# Reshaping a nanobody against a SnoaL-like protein

The target is a SnoaL-like protein from Sphingobacterium.

Target sequence: MKKIIAILLFCGLTTFVQAQSDLTKQDKQTIQAFVSVLKSWDVDKIANLISYDFNNIEAGGKKLKIKDKEAFKKNADKILTKKRGAAIVNAKLSDWERIGAKGFSLQTDQVTIWSDEDGKKIVSIF

Starting nanobody (numbered sequentially, not by an antibody scheme): QVQLQESGGGLVQAGGSLRLSCAASGHTSSVITYGWFRQAPGKEREFVGAILWSRGRTSYADSVKDRFTISRDNAKNTVYLEMNNLKPEDTAVYYCAAITRPGRPFRSSDEYDYWGQGTQVTVSS

Predicted structure:
């Protein structure tokens, strides 16, 4: 009886806005690594955290074709401006959120960050 | 599948106000971002604003900032566009759109997966 009631309540809750979920251990590791290499401006290590199989990276309101690590490094200043970098570095861990199975995200006035599903790589900066 | 239906368009005098509604149905729990776009005759579709659903953060085109406000009613799965101090240049068909794929930029119409049919807004001088 309690399990049936809990199932019905859970099904009812699925009609609401996408539920927030806790960051995984992997998510936290990736976020901490990303913030750390941004603080030191280690462009090579920043580029290692980017996904090149799939990404959505914008600079100056325009989508960039960032095919590989070299393309990212060449454009790093335009992608991660001082304002965007500050927004990421100054964010609290609680400002990051996991969106179910879709990945984690940081959404600020200056920049939006998305991870891949596993939280291992950054796929979006815009 | 997500279905979007705009309503609330019409004729209004310059300086007036109008509120558009976008009712969402179907797989609405999958929506990450709702956007408003507009298209005047002979012009390309243009970004008006967006609401990021998880925390309700909004973003606007410069041309409508401070005049237009996007809000939501989670219980009704409805997004609103409140337009104030309307100008003849705001005359267009207004579209609601939705992004369901993660990690997509929201200012380009090409990134949106689902579209409403549009509602006409006409601002007379």
């Amino acid at each position: 009886m309690k399990k049936i009631i809990a199932i019905l309540l859970f099904c009812g809750l699925t009609t609401f806005v996408q539920a927030q979920s806790d960051l995984t251990k992997q998510d936290k590791q990736t976020i901490q690594a990303f913030v750390s290499v941004l603080k030191s401006w280690d462009v090579d290590k920043i580029a290692n955290l980017i996904s090149y199989d799939f990404n959505n990276i914008e600079a100056g309101g325009k989508k960039l074709k960032i095919k590989d690590k070299e393309a990212f490094k060449k454009n790093a200043d335009k992608i991660l401006t001082k304002k965007r970098g500050a927004a990421i570095v100054n964010a609290k861990l609680s400002d990051w959120e996991r969106i179910g199975a879709k990945g984690f995200s940081l959404q600020t006035d200056q920049v939006t960050i998305w991870s891949d599903e596993d939280g291992k790589k950054i796929v979006s900066i815009f | 599948q997500v279905q979007l239906q705009e309503s609330g368009g019409g004729l209004v005098q310059a300086g007036g106000s109008l509120r558009l509604s976008c009712a969402a149905s179907g797989h609405t729990s999958s929506v990450i971002t709702y956007g408003w776009f507009r298209q005047a005759p002979g012009k390309e579709r243009e970004f008006v604003g967006a609401i990021l659903w998880s925390r309700g953060r909004t973003s606007y085109a410069d041309s409508v900032k401070d005049r237009f406000t996007i809000s939501r009613d989670n219980a009704k799965n409805t997004v609103y566009l409140e337009m104030n101090n309307l100008k003849p240049e705001d005359t267009a068909v207004y579209y609601c759109a939705a992004i369901t794929r993660p990690g997509r930029p929201f200012r380009s119409s090409d990134e949106y997966d689902y579209w409403g049919q549009g509602t006409q807004v006409t601002v007379s001088s």

All structures and all verdicts on binding here are computed predictions, not measurements.

## 1. Arg55 and Arg104

What happens if the binder's Arg55 (CDR2) goes to Asn and Arg104 (CDR3) to Pro? Predicted affinity decreases sharply, and the starting design remains the baseline. Arg55 forms a salt bridge with target Glu97 and hydrogen bonds to the backbone of target Ser94 and Asp95, whereas Arg104 only grazes the target. The candidate cannot be placed reliably. Plausibly Asn lacks the necessary reach and charge, though proline could also distort CDR3.

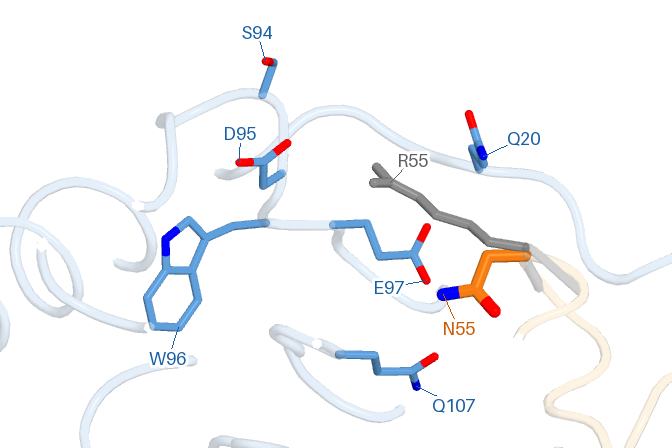
Arg55 to Asn, laid onto the baseline's pose near target Ser94, Asp95 and Glu97, with the old side chain gray, the new one orange and target residues blue. Each close-up shows one of several predicted models, with close polar atoms joined by dashes; some don't hold up in repeat predictions, and the text doesn't count them.

## 2. Ser30 and Thr100

How does the binder fare with Ser30 to Asp in CDR1 and Thr100 to Val in CDR3? Predicted affinity increases, and both substitutions enter the baseline. Asp30 keeps serine's backbone hydrogen bond to target Lys102, while Val100 loses threonine's and just brushes that lysine. These contacts do not explain the gain. A negative charge near the lysine might help, but no salt bridge appears.

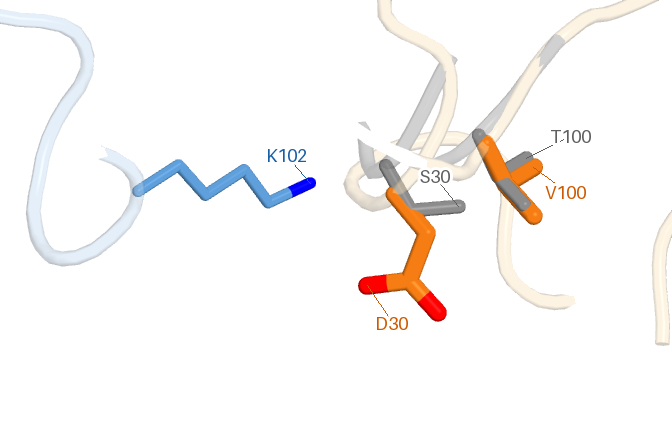
Ser30 to Asp and Thr100 to Val, with target Lys102.

## 3. Ile32 and Pro102

What about Ile32 to Ala in CDR1, with Pro102 to Ile in CDR3? By the model, this candidate is far less likely to bind. In the baseline, both residues rest against target Trp114, and the proline also meets target Lys102. No dependable complex emerges after the change. Alanine may offer too little nonpolar surface, and isoleucine lacks the ring with which proline restrains a loop.

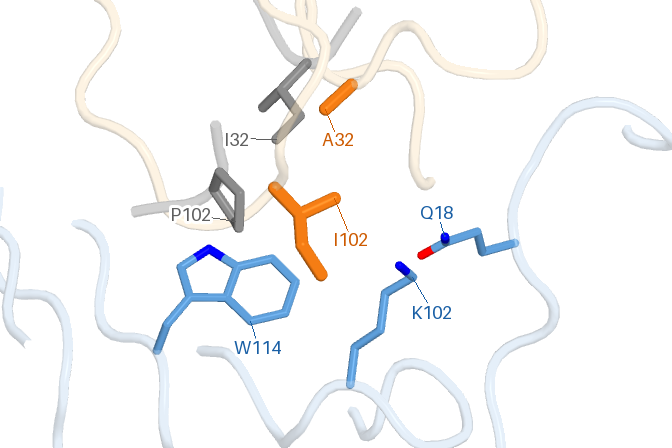
Ile32 to Ala and Pro102 to Ile, near target Lys102 and Trp114.

## 4. Ser54 and Phe106

Where do Ser54 to Asp in CDR2 and Phe106 to Asn in CDR3 lead? To a large decrease in predicted affinity. The binder's Ser54 hydrogen bonds to target Glu97, and its Phe106 lies against target Phe126. The candidate's position is uncertain, but chemistry suggests two problems: Asp could repel the glutamate, and Asn is a poor partner for an aromatic ring.

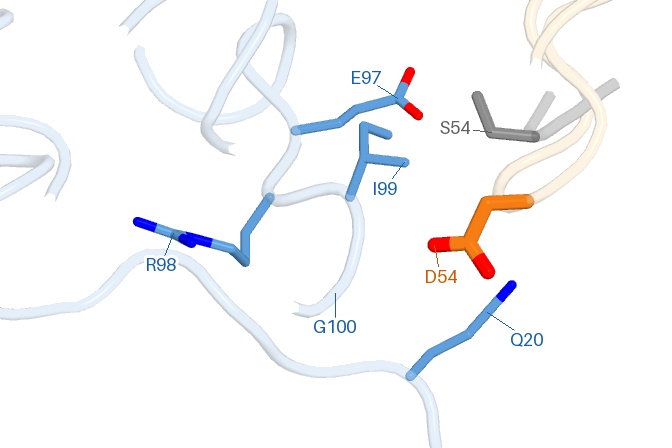
Ser54 to Asp, beside target Glu97 and Ile99.

## 5. Arg55 and Gly103

Suppose Arg55 goes to Val and CDR3's Gly103 to Leu: what follows? Binding becomes much less likely in the model, which finds no convincing arrangement. Valine cannot reproduce arginine's salt bridge to target Glu97. The binder's Gly103 makes backbone hydrogen bonds to target Asn56 and Ser124, a close approach that a bulky side chain may obstruct.

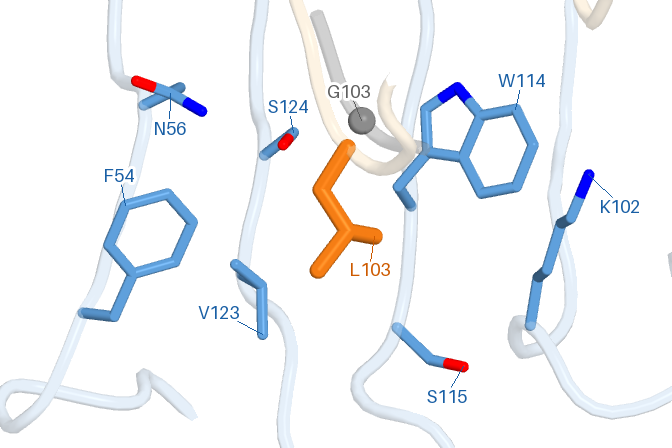
Gly103 to Leu, among target Asn56, Trp114 and Ser124.

## 6. Arg55 and Phe106

How do Arg55 to Tyr and Phe106 to His compare with the baseline? Predicted affinity decreases steeply. Tyr55 only skims target Glu97 and Lys2, without the salt bridge, and His106 hardly reaches target Phe126. The binder shifts, bringing its Trp53 against target Ile99, Ser105 and Trp114. Those new contacts apparently cannot compensate for the weakened ones.

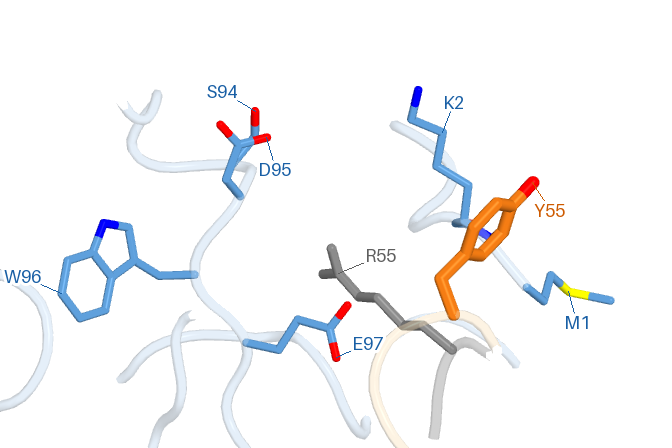
Arg55 to Tyr, with target Lys2, Ser94, Asp95 and Glu97.

## 7. Pro102 and Pro105

What comes of Pro102 to Leu and Pro105 to Thr, both in CDR3? The candidate is much less likely to bind, by the model, and has no trustworthy placement. In the baseline, Pro102 meets target Lys102 and Trp114, while Pro105 nestles against target Asn56, Glu58 and Phe126. Removing both rings may sacrifice loop rigidity as well as fit.

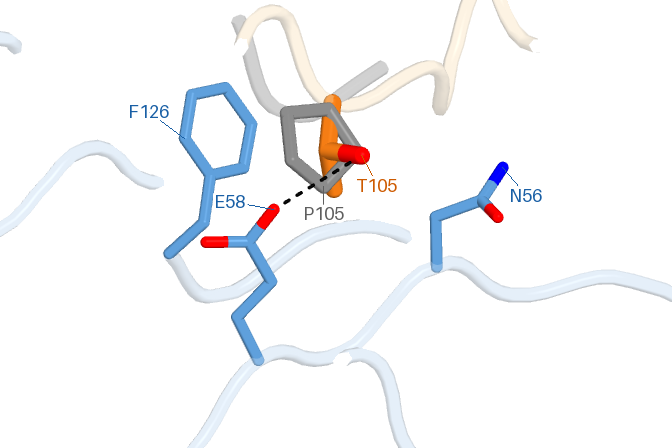
Pro105 to Thr, facing target Asn56, Glu58 and Phe126.

## 8. Asp30 and Pro105

And if the binder takes Asp30 to Tyr and Pro105 to Trp? A large decrease in predicted affinity follows, with no well-defined complex. Asp30's hydrogen bond to target Lys102 uses the backbone, so tyrosine could in principle keep it, though the negative charge goes. Tryptophan may fit poorly where the compact proline sits against target Phe126.

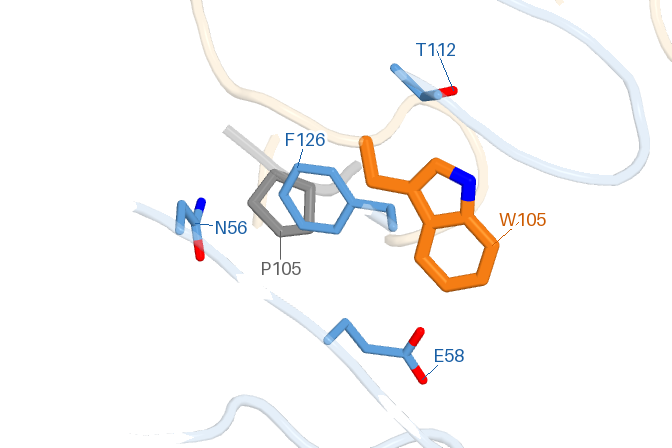
Pro105 to Trp, with target Asn56, Glu58, Thr112 and Phe126.

## 9. Arg55 and Pro105

What is the effect of Arg55 to Asp with Pro105 to Glu? The model rates binding far less likely and cannot settle on a position. The original residues touch target Glu97 and Glu58, respectively. Each substitution would therefore put an acid beside an acid, and repulsion could compound the loss of the salt bridge and the proline ring.

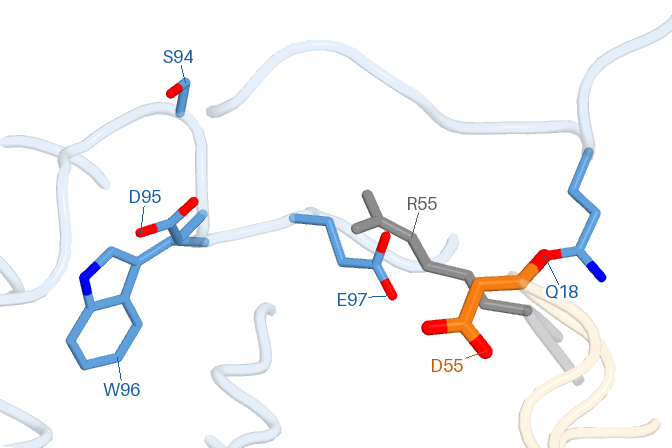
Arg55 to Asp, near target Ser94, Asp95 and Glu97.

## 10. Pro102 and Pro105

What do Pro102 to Lys and Pro105 to Lys do together? Predicted affinity decreases greatly. The new lysine at 102 retains proline's partners and hydrogen bonds to the backbone of target Lys102 and Ser115. The one at 105 forms a salt bridge with target Glu58 and still touches Phe126.

However, the binder moves: its Arg55 loses the bond to target Ser94, and its Arg57 no longer lies against target Gln107 and Thr108. Attractive local contacts may come at the expense of the overall fit.

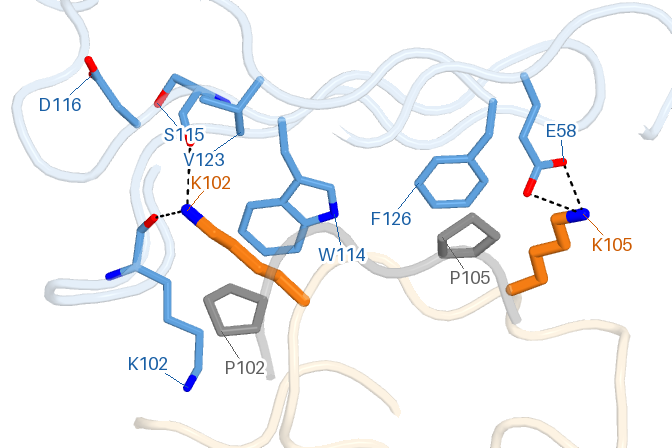
Pro102 to Lys and Pro105 to Lys, with target Glu58, Lys102, Trp114, Ser115 and Phe126.

## 11. Ile32 and Ser108

What results from Ile32 to Val in CDR1 and Ser108 to Phe in CDR3? Predicted affinity increases greatly, and both substitutions join the baseline. Val32 leans on target Lys102, whereas isoleucine touched Trp114. Ser108 had no consistent partner, but Phe108 lies against target Glu58 and the loop of Gly61, Lys62 and Lys63, whose lysines offer long nonpolar stems to a ring.

The binder's Asp110 also gains a salt bridge with target Lys63, and its Arg104 no longer crowds that like charge, although Pro105 loses touch with target Glu58. Phe108 seems the likelier contributor, but neither substitution is tested alone.

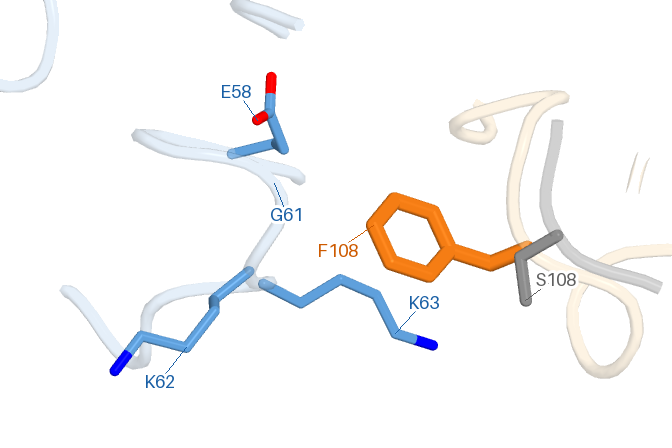
Ser108 to Phe, with target Glu58, Gly61, Lys62 and Lys63.

## 12. Arg55 and Gly103

How does this baseline respond to Arg55 to His and Gly103 to Lys? It becomes far less likely to bind, by the model. His55 makes only glancing contact with target Ser94 and Glu97. Lys103 touches target Phe126 but gives up glycine's backbone bonds. The binder shifts, and its Arg57 slides away from target Gln107 to form a salt bridge with Asp95. Disturbing two anchors probably outweighs that addition.

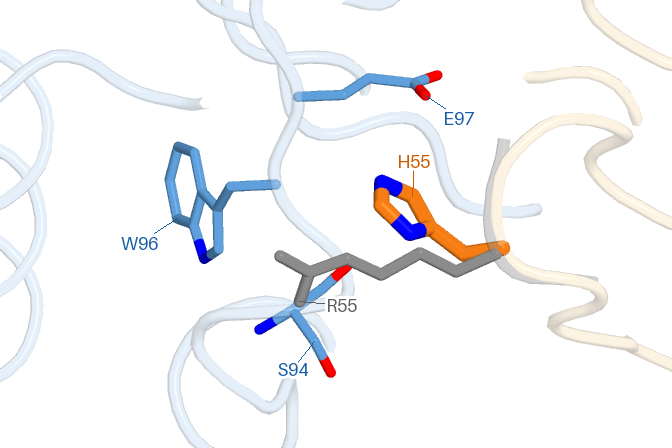
Arg55 to His near target Ser94, Trp96 and Glu97, with the old binder laid onto the new pose.

## 13. Pro102 and Phe106

What would Pro102 to Gln and Phe106 to Thr bring? Predicted affinity decreases by a wide margin, and the binder's placement is unresolved. The original residues supply nonpolar rings against target Trp114 and Phe126, respectively. A flexible amide and a small alcohol are probably poor replacements on these aromatic surfaces.

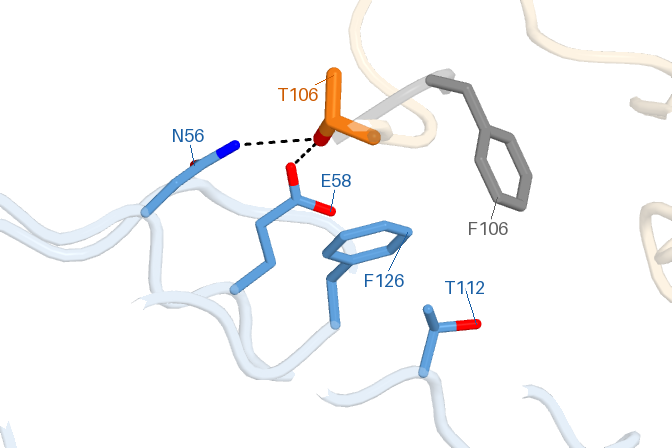
Phe106 to Thr, near target Asn56, Glu58, Thr112 and Phe126.

## 14. Val100 and Pro102

How about Val100 to Asp and Pro102 to Tyr? Modelled binding is much less likely. Valine's faint contact with target Lys102 gives way to no steady contact at all. Tyr102 keeps proline's partners and adds hydrogen bonds to the backbone of target Phe104 and Ser115. Yet the binder shifts, breaking Arg57's salt bridge with target Asp109 and Arg55's bond to target Asp95. Again, changes in CDR3 appear to unsettle CDR2.

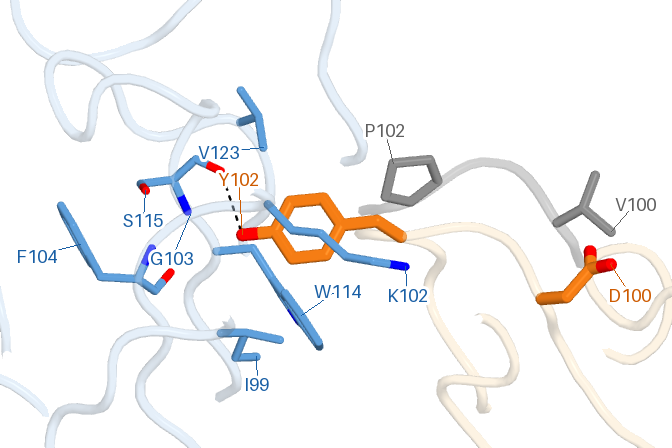
Val100 to Asp and Pro102 to Tyr, with target Lys102, Phe104, Trp114 and Ser115.

## 15. Ser54 and Gly103

What does the model make of Ser54 to Phe with Gly103 to Ala? Predicted affinity decreases sharply. The new phenylalanine trades serine's hydrogen bond with target Glu97 for contact with target Ala19 and Ile99. Ala103 preserves glycine's backbone bonds and also touches target Trp114. The lost serine bond is the visible suspect, though alanine could impose strain that contacts do not reveal.

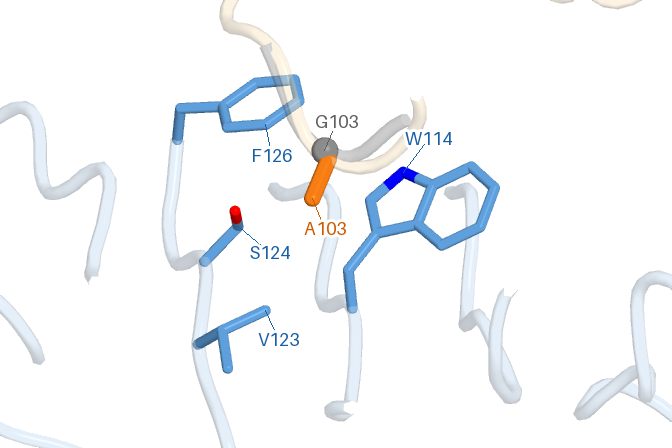
Gly103 to Ala, with target Trp114, Val123, Ser124 and Phe126.

## What this target wants from a binder

The best design is candidate 11, carrying Ser30 to Asp, Ile32 to Val, Thr100 to Val and Ser108 to Phe. Its interface is modelled with confidence, and its predicted affinity is far above the starting design's.

Final sequence: QVQLQESGGGLVQAGGSLRLSCAASGHTSDVVTYGWFRQAPGKEREFVGAILWSRGRTSYADSVKDRFTISRDNAKNTVYLEMNNLKPEDTAVYYCAAIVRPGRPFRFSDEYDYWGQGTQVTVSS

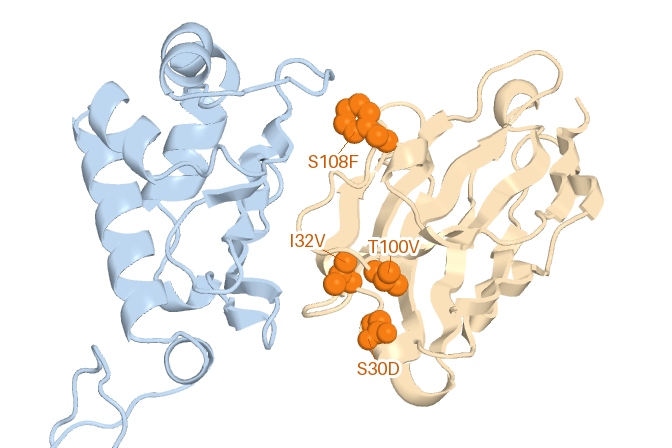
The final complex, with the target pale blue, the binder pale orange and side chains that differ from the start as orange spheres.

Because substitutions come in pairs, single-position preferences remain inferences. In CDR2, the predictions favor a small hydrogen-bonding Ser54 and a long, positive Arg55 facing target Glu97. Leu52 against target Gln107 and Arg57 paired with target Asp109 also carry the interface, though neither is varied.

In CDR3, they favor rigid prolines at 102 and 105 against target Trp114 and Phe126, with Gly103 bonding through its backbone between them. Aromatic rings suit positions 106, beside target Phe126, and 108, along the target's Gly61 to Lys63 loop, where the binder's acidic Asp110 and Glu111 pair with Lys63. Near target Lys102, the favored design has Asp30 and modest nonpolar valines at 32 and 100.

The predictions argue against acids facing target Glu97 or Glu58, polar replacements for Phe106, bulk at 103, and giving up Arg55 or either interface proline. They favor extending the interface from an unused position while the existing anchors stay in place.